# Varying a nanobody against the regulatory protein ArsR

A tryptophan stands out in this binding site on ArsR, a regulatory protein from Gammaproteobacteria. It lies on a strand, between a leucine and a valine in the sequence, and nearby helices and loops complete the surface.

Target sequence: MSPEKIFRALADETRLRCVVLIQQKGELCVCELTYVLNLAQPKISRHLAILKAANLLQDRREGLWVYYQLHTDLPAWVRQVLQTTVSGVQEVKPFCTDRQNLSLMPNREQIRCTLE

Starting nanobody: EVQLVESGGGLVQPGGSLTLSCAASGSTDNIFIMAWYRQAPGKKRELVAGINYLDGTKYMDSVKGRFTISRDNAKNSVYLQMNSLRAEDTAVYYCAAFAFVKRVLRIYWGQGTLVTVSS

A model of the two together, with the target as the first chain:
Amino acid sequence: MSPEKIFRALADETRLRCVVLIQQKGELCVCELTYVLNLAQPKISRHLAILKAANLLQDRREGLWVYYQLHTDLPAWVRQVLQTTVSGVQEVKPFCTDRQNLSLMPNREQIRCTLE
Amino acid sequence: EVQLVESGGGLVQPGGSLTLSCAASGSTDNIFIMAWYRQAPGKKRELVAGINYLDGTKYMDSVKGRFTISRDNAKNSVYLQMNSLRAEDTAVYYCAAFAFVKRVLRIYWGQGTLVTVSS
Repeated sequence: MSPEKIFRALADETRLRCVVLIQQKGELCVCELTYVLNLAQPKISRHLAILKAANLLQDRREGLWVYYQLHTDLPAWVRQVLQTTVSGVQEVKPFCTDRQNLSLMPNREQIRCTLE
Repeated sequence: EVQLVESGGGLVQPGGSLTLSCAASGSTDNIFIMAWYRQAPGKKRELVAGINYLDGTKYMDSVKGRFTISRDNAKNSVYLQMNSLRAEDTAVYYCAAFAFVKRVLRIYWGQGTLVTVSS
């Protein structure tokens, strides 16, 4: 995994917001990212595919739900870059607002129950 | 706003087939799941099949292998192919769309289409 490819994948506000949220929460579904980022789902899904192709994220599928987490095989230096990034931006907009919106997401459990 | 228009219901013999269609119009870019539910008299409405934007699907156990959900993004439509129909499949079938509108979850419902499986 080349360092240049990693930073190129992170050099987009939408992709950076996704990675910061996922680092903070461990695992998120596409619907949660769509809600928080307030962007059309095709756009969010395209950005997640770019992050997956860069080996920063991995996904798992559970019925109608697609979840993303940080790739388990990330080199230690990449993990440290991401951790430091979160620490540096966690109180800066839009990152702090994203975190607040995720914690206040209405009907999160109801959506999952309705579709189960 | 999303509007859903269903079609394709009717009377069919056991072992027969039907295709249900649901056309979505309006602000469809925010739909993240479309689904078919059904409700038989005296029973609760239950999920039959669902499909997400990434073509992930879910089926209730009793219809697996017999029913297939699909979508056509160009027509903003979702379809339910129902094969090997049984009497217990008799119900009103509803199309549903799950969307976020200004960060509020909205569930949109069609009018329902009756499927009767009878000799």

All structures and binding effects described here were computed, and none was measured in a laboratory. The starting binder met the target mainly through its three binding loops, CDR1, CDR2 and CDR3. Each step edited the incumbent, meaning the best design so far, and was compared with it.

## 1. N52F

N52F appeared to leave predicted affinity far lower. The binder's Asn52, in CDR2, had made a hydrogen bond to the backbone of target Leu64. With phenylalanine, the complex could not be modelled reliably. The ring cannot supply that bond and may also have been too bulky. The starting design remained the incumbent.

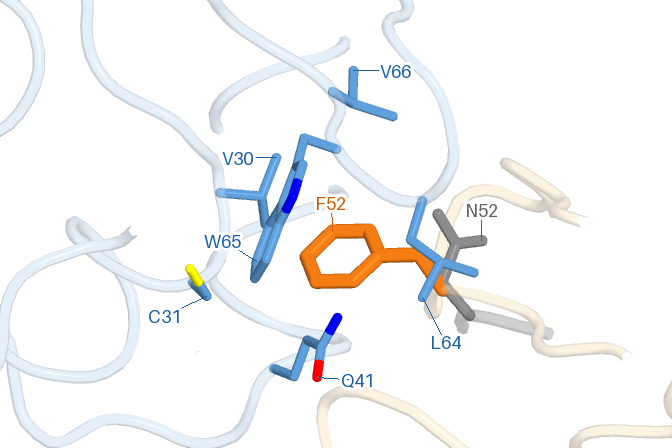
N52F near target Leu64, Trp65 and Val66, with the old side chain gray, the new one orange and target residues blue. Only one of the repeated predictions is pictured each time, with dashes for its possible hydrogen bonds; some don't hold up in repeat predictions, and the text doesn't count them.

## 2. G50F/K58V

With G50F/K58V, computed affinity fell sharply. In the binder's CDR2, Gly50 had grazed target Leu64, while Lys58 had rested against it and formed a salt bridge with target Glu116. The variant had no dependable binding geometry. Crowding by the new ring or loss of the lysine's contacts could have been responsible, and neither edit was kept.

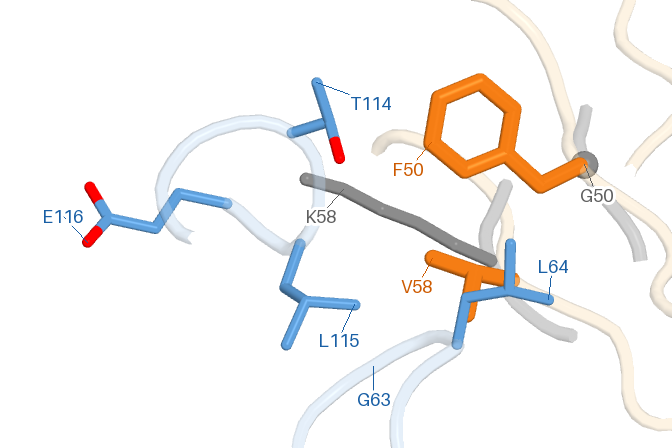
G50F/K58V beside target Gly63, Leu64, Leu115 and Glu116.

## 3. I33L/G56R

I33L/G56R was predicted to weaken binding greatly. The binder's Ile33, in CDR1, had nestled against target Leu64, Trp65 and Leu115, and its Gly56, in CDR2, had just reached target Gly63 and Leu64. No convincing complex emerged, and the pair was dropped. Leucine's different branching may have fitted poorly, or the long, charged arginine may have been unwelcome.

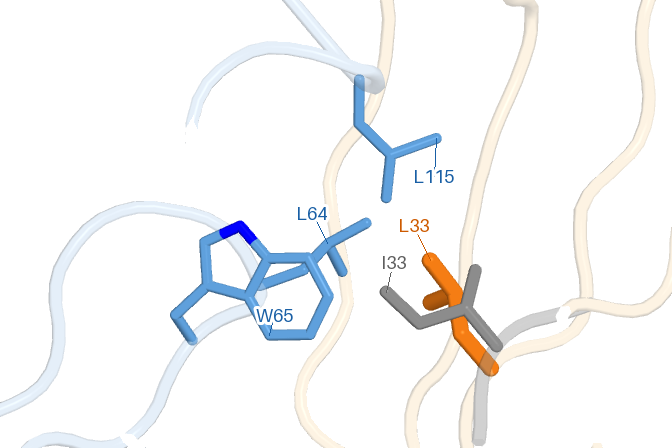
I33L among target Leu64, Trp65 and Leu115.

## 4. I33F

Following I33F, the target was expected to be bound far worse than by the incumbent. The binder could no longer be placed with confidence. Phenylalanine is hydrophobic too, so the result suggested that the cluster of target Leu64, Trp65 and Leu115 was selective about size and shape. Ile33 stayed in the binder.

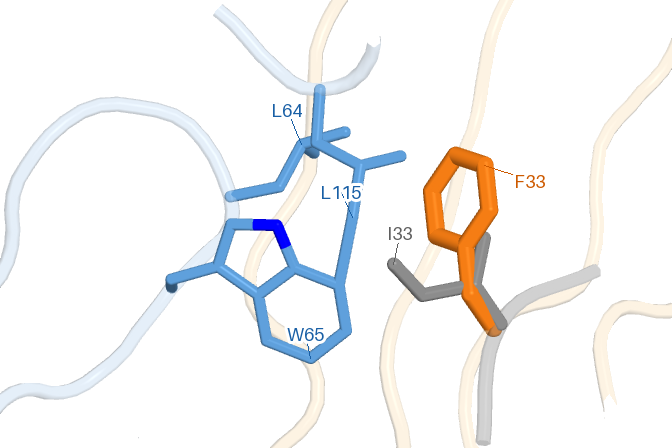
I33F facing target Leu64, Trp65 and Leu115.

## 5. G56Y/R106G

G56Y/R106G left the binder's modelled hold tighter, and both edits were carried forward. Where glycine had offered little, the binder's Tyr56 lay against target Arg61 and Val66, strand residues whose side chains can suit an aromatic ring. Binder position 106, in CDR3, made no consistent contact before or after.

Elsewhere, binder Asn30 gained a hydrogen bond to the backbone of target Gln41, and binder Phe32 reached target Val30 and Thr34. The binder's Lys58 lost its salt bridge, and its Arg103 lost a bond to the backbone of target Val36. Either the added ring or a change in CDR3's flexibility or charge could have helped, so neither edit earned sole credit.

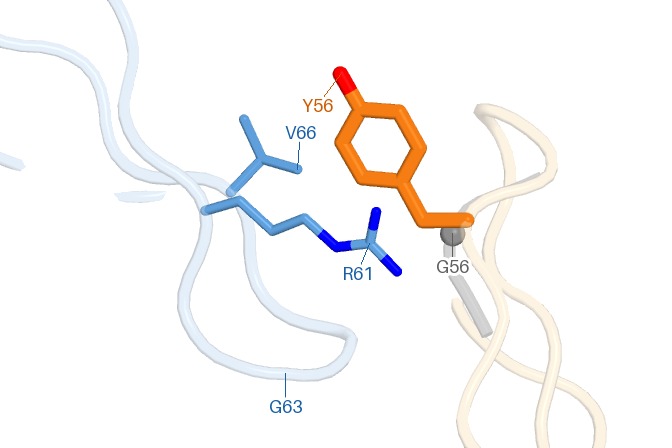
G56Y beside target Arg61, Gly63 and Val66.

## 6. Y53D

Y53D seemed to lower predicted affinity. The binder's Tyr53, in CDR2, had leaned on target Val30 and Gln41. Aspartate made a hydrogen bond to that glutamine but gave up the packing, while binder Phe32 traded target Val30 and Thr34 for Trp65. One polar bond apparently could not replace the ring's broad surface, and the tyrosine stayed.

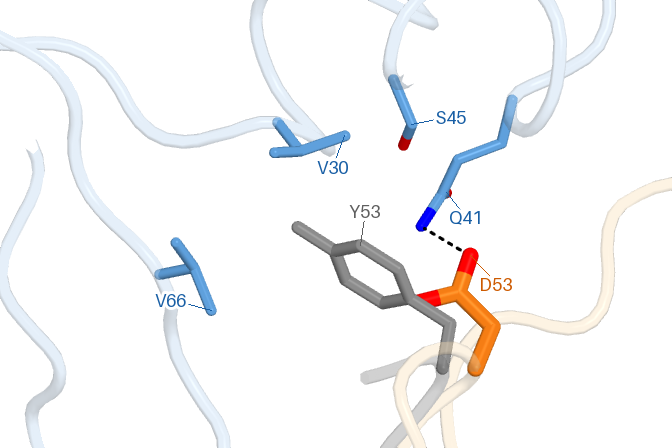
Y53D near target Val30, Gln41, Ser45 and Val66.

## 7. Y56V/K58V

With Y56V/K58V, modelled affinity fell, and the incumbent stood. The binder's Val56 still met target Arg61 but no longer Val66. Its Val58 touched target Gly63 and Leu64 but lacked the lysine's hydrogen bond to the backbone of target Leu115. Backbone bonds from binder Thr57 to target Arg61 and from binder Leu105 to target Asn107 also disappeared. Two short, branched side chains may have seated CDR2 less well, though their separate effects were unknown.

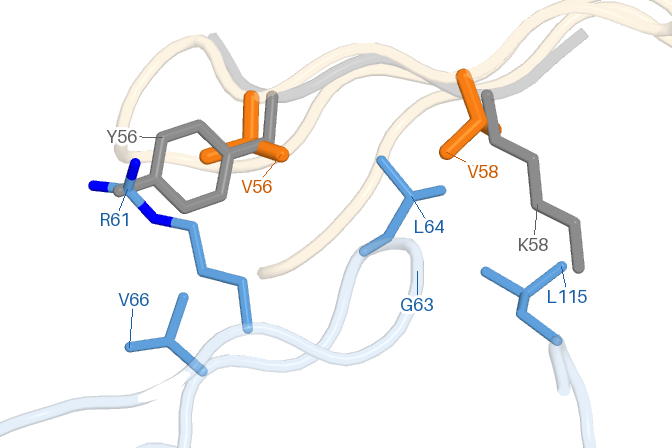
Y56V/K58V with target Arg61, Gly63, Leu64, Val66 and Leu115.

## 8. N52L

N52L was predicted to weaken binding severely and was set aside. No trustworthy arrangement of the complex was found. Leucine is close to asparagine in size, but its side chain cannot bond to the backbone of target Leu64. This pointed to the polar amide of binder Asn52 as important, beyond any question of bulk.

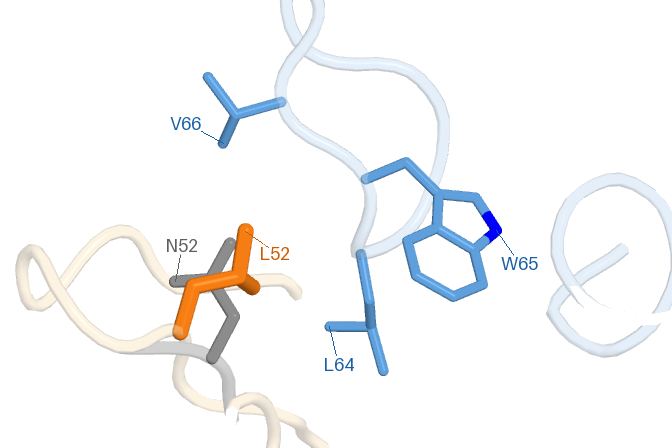
N52L next to target Leu64, Trp65 and Val66.

## 9. T57Q

Following T57Q, the target was expected to be bound about as well as before. Both threonine and glutamine at this CDR2 position formed a backbone hydrogen bond to target Arg61. A main-chain contact can survive a change of side chain, which probably explained the tolerance. The incumbent kept Thr57.

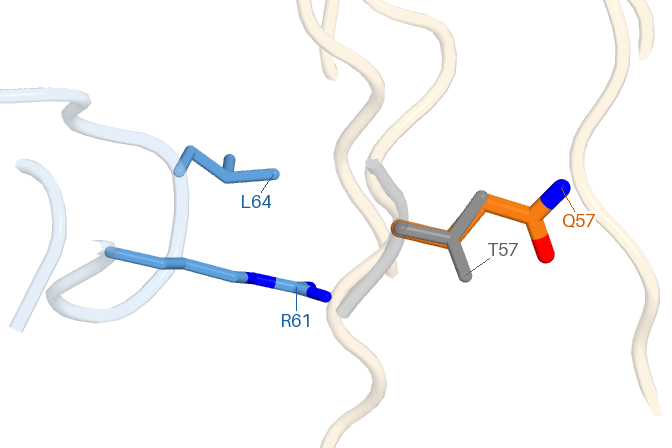
T57Q near target Arg61 and Leu64.

## 10. F98I

F98I tightened the binder's predicted hold and entered the incumbent. In CDR3, Phe98 had rested on target Thr114 and Leu115. Isoleucine kept the leucine contact and exchanged the threonine for target Trp65 and Ile111. The smaller, branched side chain seemed to fit better among these hydrophobic residues than the flat ring had.

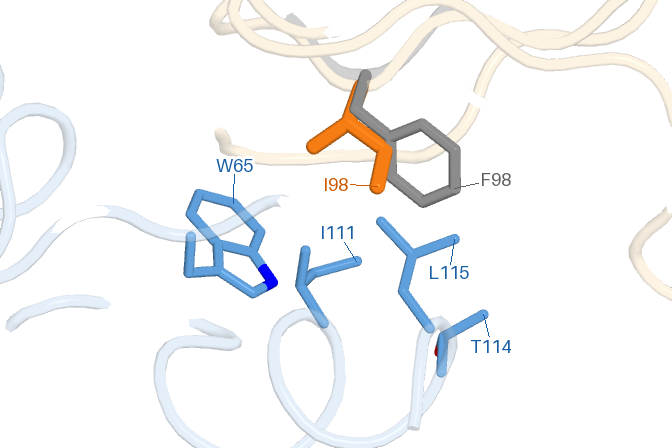
F98I among target Trp65, Ile111, Thr114 and Leu115.

## 11. F100L

F100L appeared to raise computed affinity and was carried forward. The binder's Phe100, in CDR3, had touched target Cys31, Thr34, Tyr35 and Met105. Leucine retained only the threonine and tyrosine, while binder Leu105 took up contact with target Met105. Removing the ring may have let the loop settle more comfortably, even though the edited residue itself touched less.

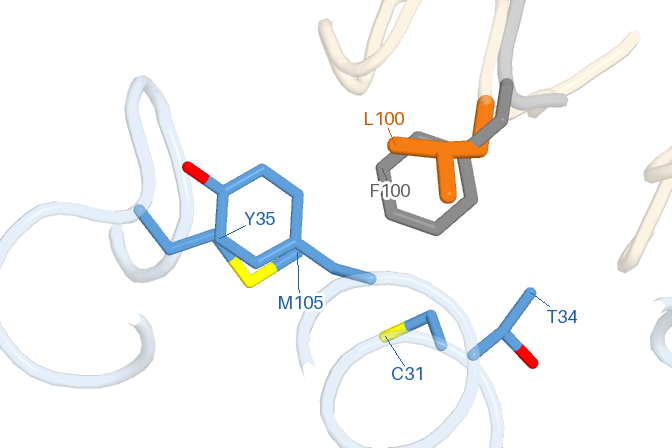
F100L beside target Cys31, Thr34, Tyr35 and Met105.

## 12. Y53F/Y56G

With Y53F/Y56G, predicted affinity stayed about where it was, and the incumbent was retained. The binder's Phe53 preserved contact with target Val30 and Gln41 and added Val66, suggesting that the ring mattered more than the hydroxyl. Binder Gly56 only brushed target Arg61 and Leu64, and the binder's Thr57 and Lys58 lost their hydrogen bonds to the target. Either those losses cost little or the phenylalanine offset them.

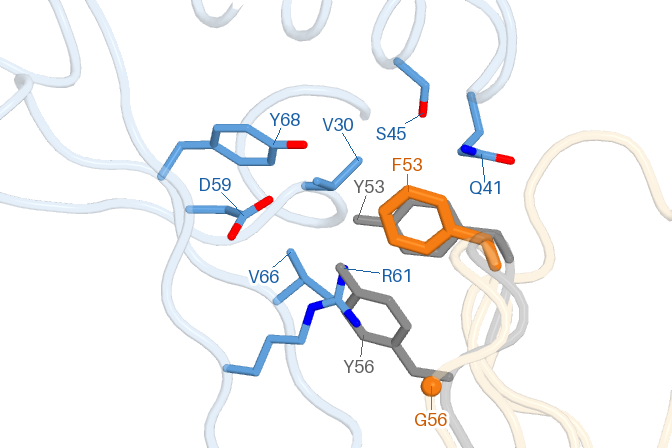
Y53F/Y56G near target Val30, Gln41, Arg61 and Val66.

## 13. Y56G/I98V

Y56G/I98V was predicted to leave binding essentially unchanged and was not adopted. Like isoleucine, the binder's Val98 met target Trp65, Ile111 and Leu115, whereas its Gly56 again scarcely reached the target. Tyr56 had now been removed from the binder twice without clear cost. Both removals came with another edit, but they cautioned against attributing the gain in step 5 to that ring alone.

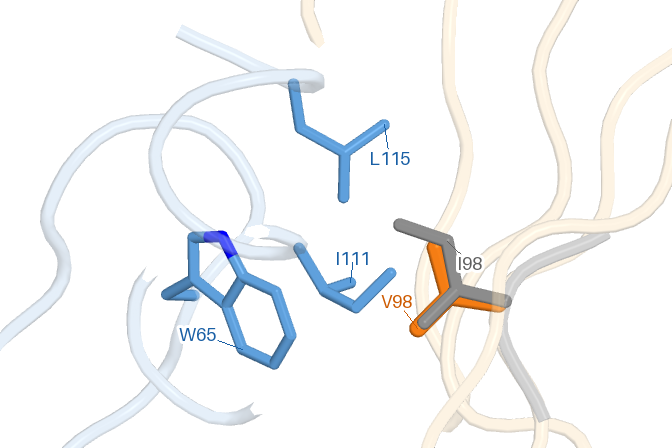
I98V facing target Trp65, Ile111 and Leu115.

## 14. N52W

Following N52W, modelled binding was far worse than the incumbent's, and the edit was discarded. Binder Trp52 lay against target Val30 and Val66 but made no bond to the backbone of target Leu64. The binder picked up other contacts around target Gly63 and Leu64, while its Tyr53, Leu54 and Thr57 lost their respective links to target Val30, Val66 and Arg61. The missing amide was common to all three replacements here, and added bulk probably disturbed CDR2 as well.

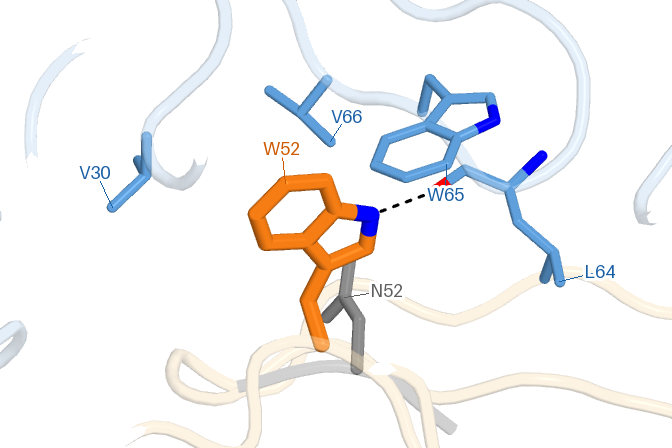
N52W among target Val30, Leu64, Trp65 and Val66.

## 15. N30Q/F32I

N30Q/F32I loosened the binder's predicted hold and was not kept. In CDR1, Asn30 had touched target Thr34 and bonded to the backbone of target Gln41, whereas the longer glutamine merely skimmed the surface. Binder Phe32 had spanned target Val30, Cys31, Thr34 and Gln41, but isoleucine reached only the cysteine. Either loss could have accounted for the decline.

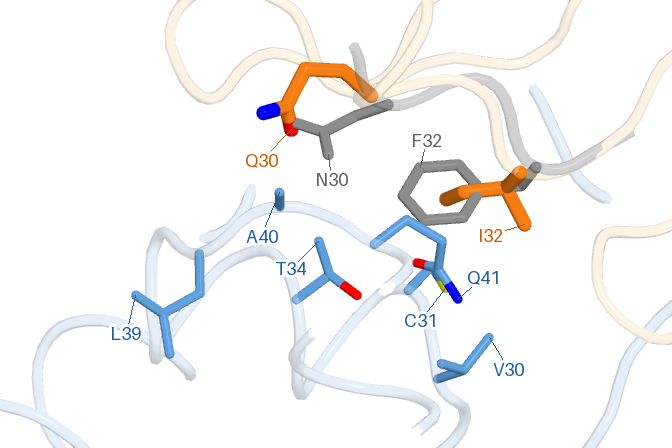
N30Q/F32I near target Val30, Cys31, Thr34 and Gln41.

## 16. N30F/R103I

N30F/R103I appeared to leave computed affinity far lower, so the incumbent stood. Binder Phe30 rested on target Gln41 without the former hydrogen bond. In CDR3, the binder's Arg103 had lain along target Tyr35, bonding to its backbone and to target Asn38, and isoleucine hardly reached either. The binder's Phe32, Tyr53 and Leu54 also lost contacts, although its Tyr37 gained a bond to the backbone of target Thr114. Replacing two hydrogen-bonding side chains with nonpolar ones plausibly unsettled the wider interface.

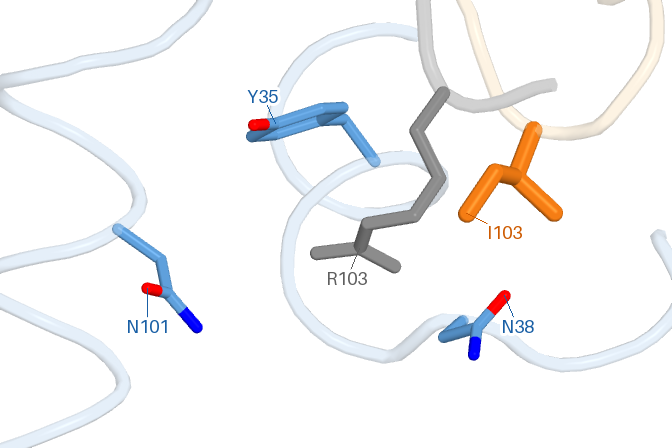
R103I beside target Tyr35, Asn38 and Asn101.

## The resulting design and what the target wants

The best design was the incumbent from step 11, carrying G56Y/F98I/F100L/R106G. It was predicted to bind far better than the start, with moderate confidence in the modelled interface.

Final sequence: EVQLVESGGGLVQPGGSLTLSCAASGSTDNIFIMAWYRQAPGKKRELVAGINYLDYTKYMDSVKGRFTISRDNAKNSVYLQMNSLRAEDTAVYYCAAIALVKRVLGIYWGQGTLVTVSS

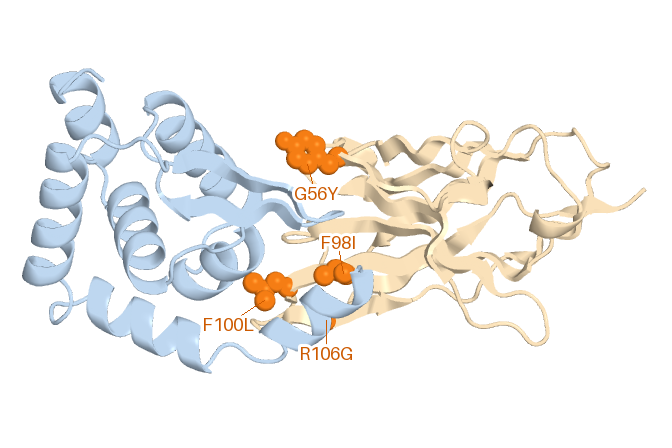
The whole final complex, with the target pale blue, the binder pale orange and side chains that differ from the start as orange spheres.

The predictions favored a binder that combined well-fitted hydrophobic side chains with hydrogen bonds to the target's backbone. The clearest preference was for binder Asn52, bonded to target Leu64. Around target Trp65 and Leu115, they favored isoleucine at binder position 33 and isoleucine, or probably valine, at 98. Leucine was preferred at binder position 100, against target Thr34 and Tyr35.

Near target Val30 and Gln41, the predictions favored an aromatic ring at binder position 53. Paired edits gave less direct support for keeping the binder's Phe32 and its polar Asn30, Lys58 and Arg103. Its Tyr56 and Gly106 helped as a pair, although the tyrosine later seemed dispensable, and position 57 tolerated glutamine.

The changes to avoid in the binder, on these predictions, were hydrophobic replacements for Asn52, aspartate at 53, and phenylalanine at 33, 98 or 100, where smaller aliphatic side chains fared better.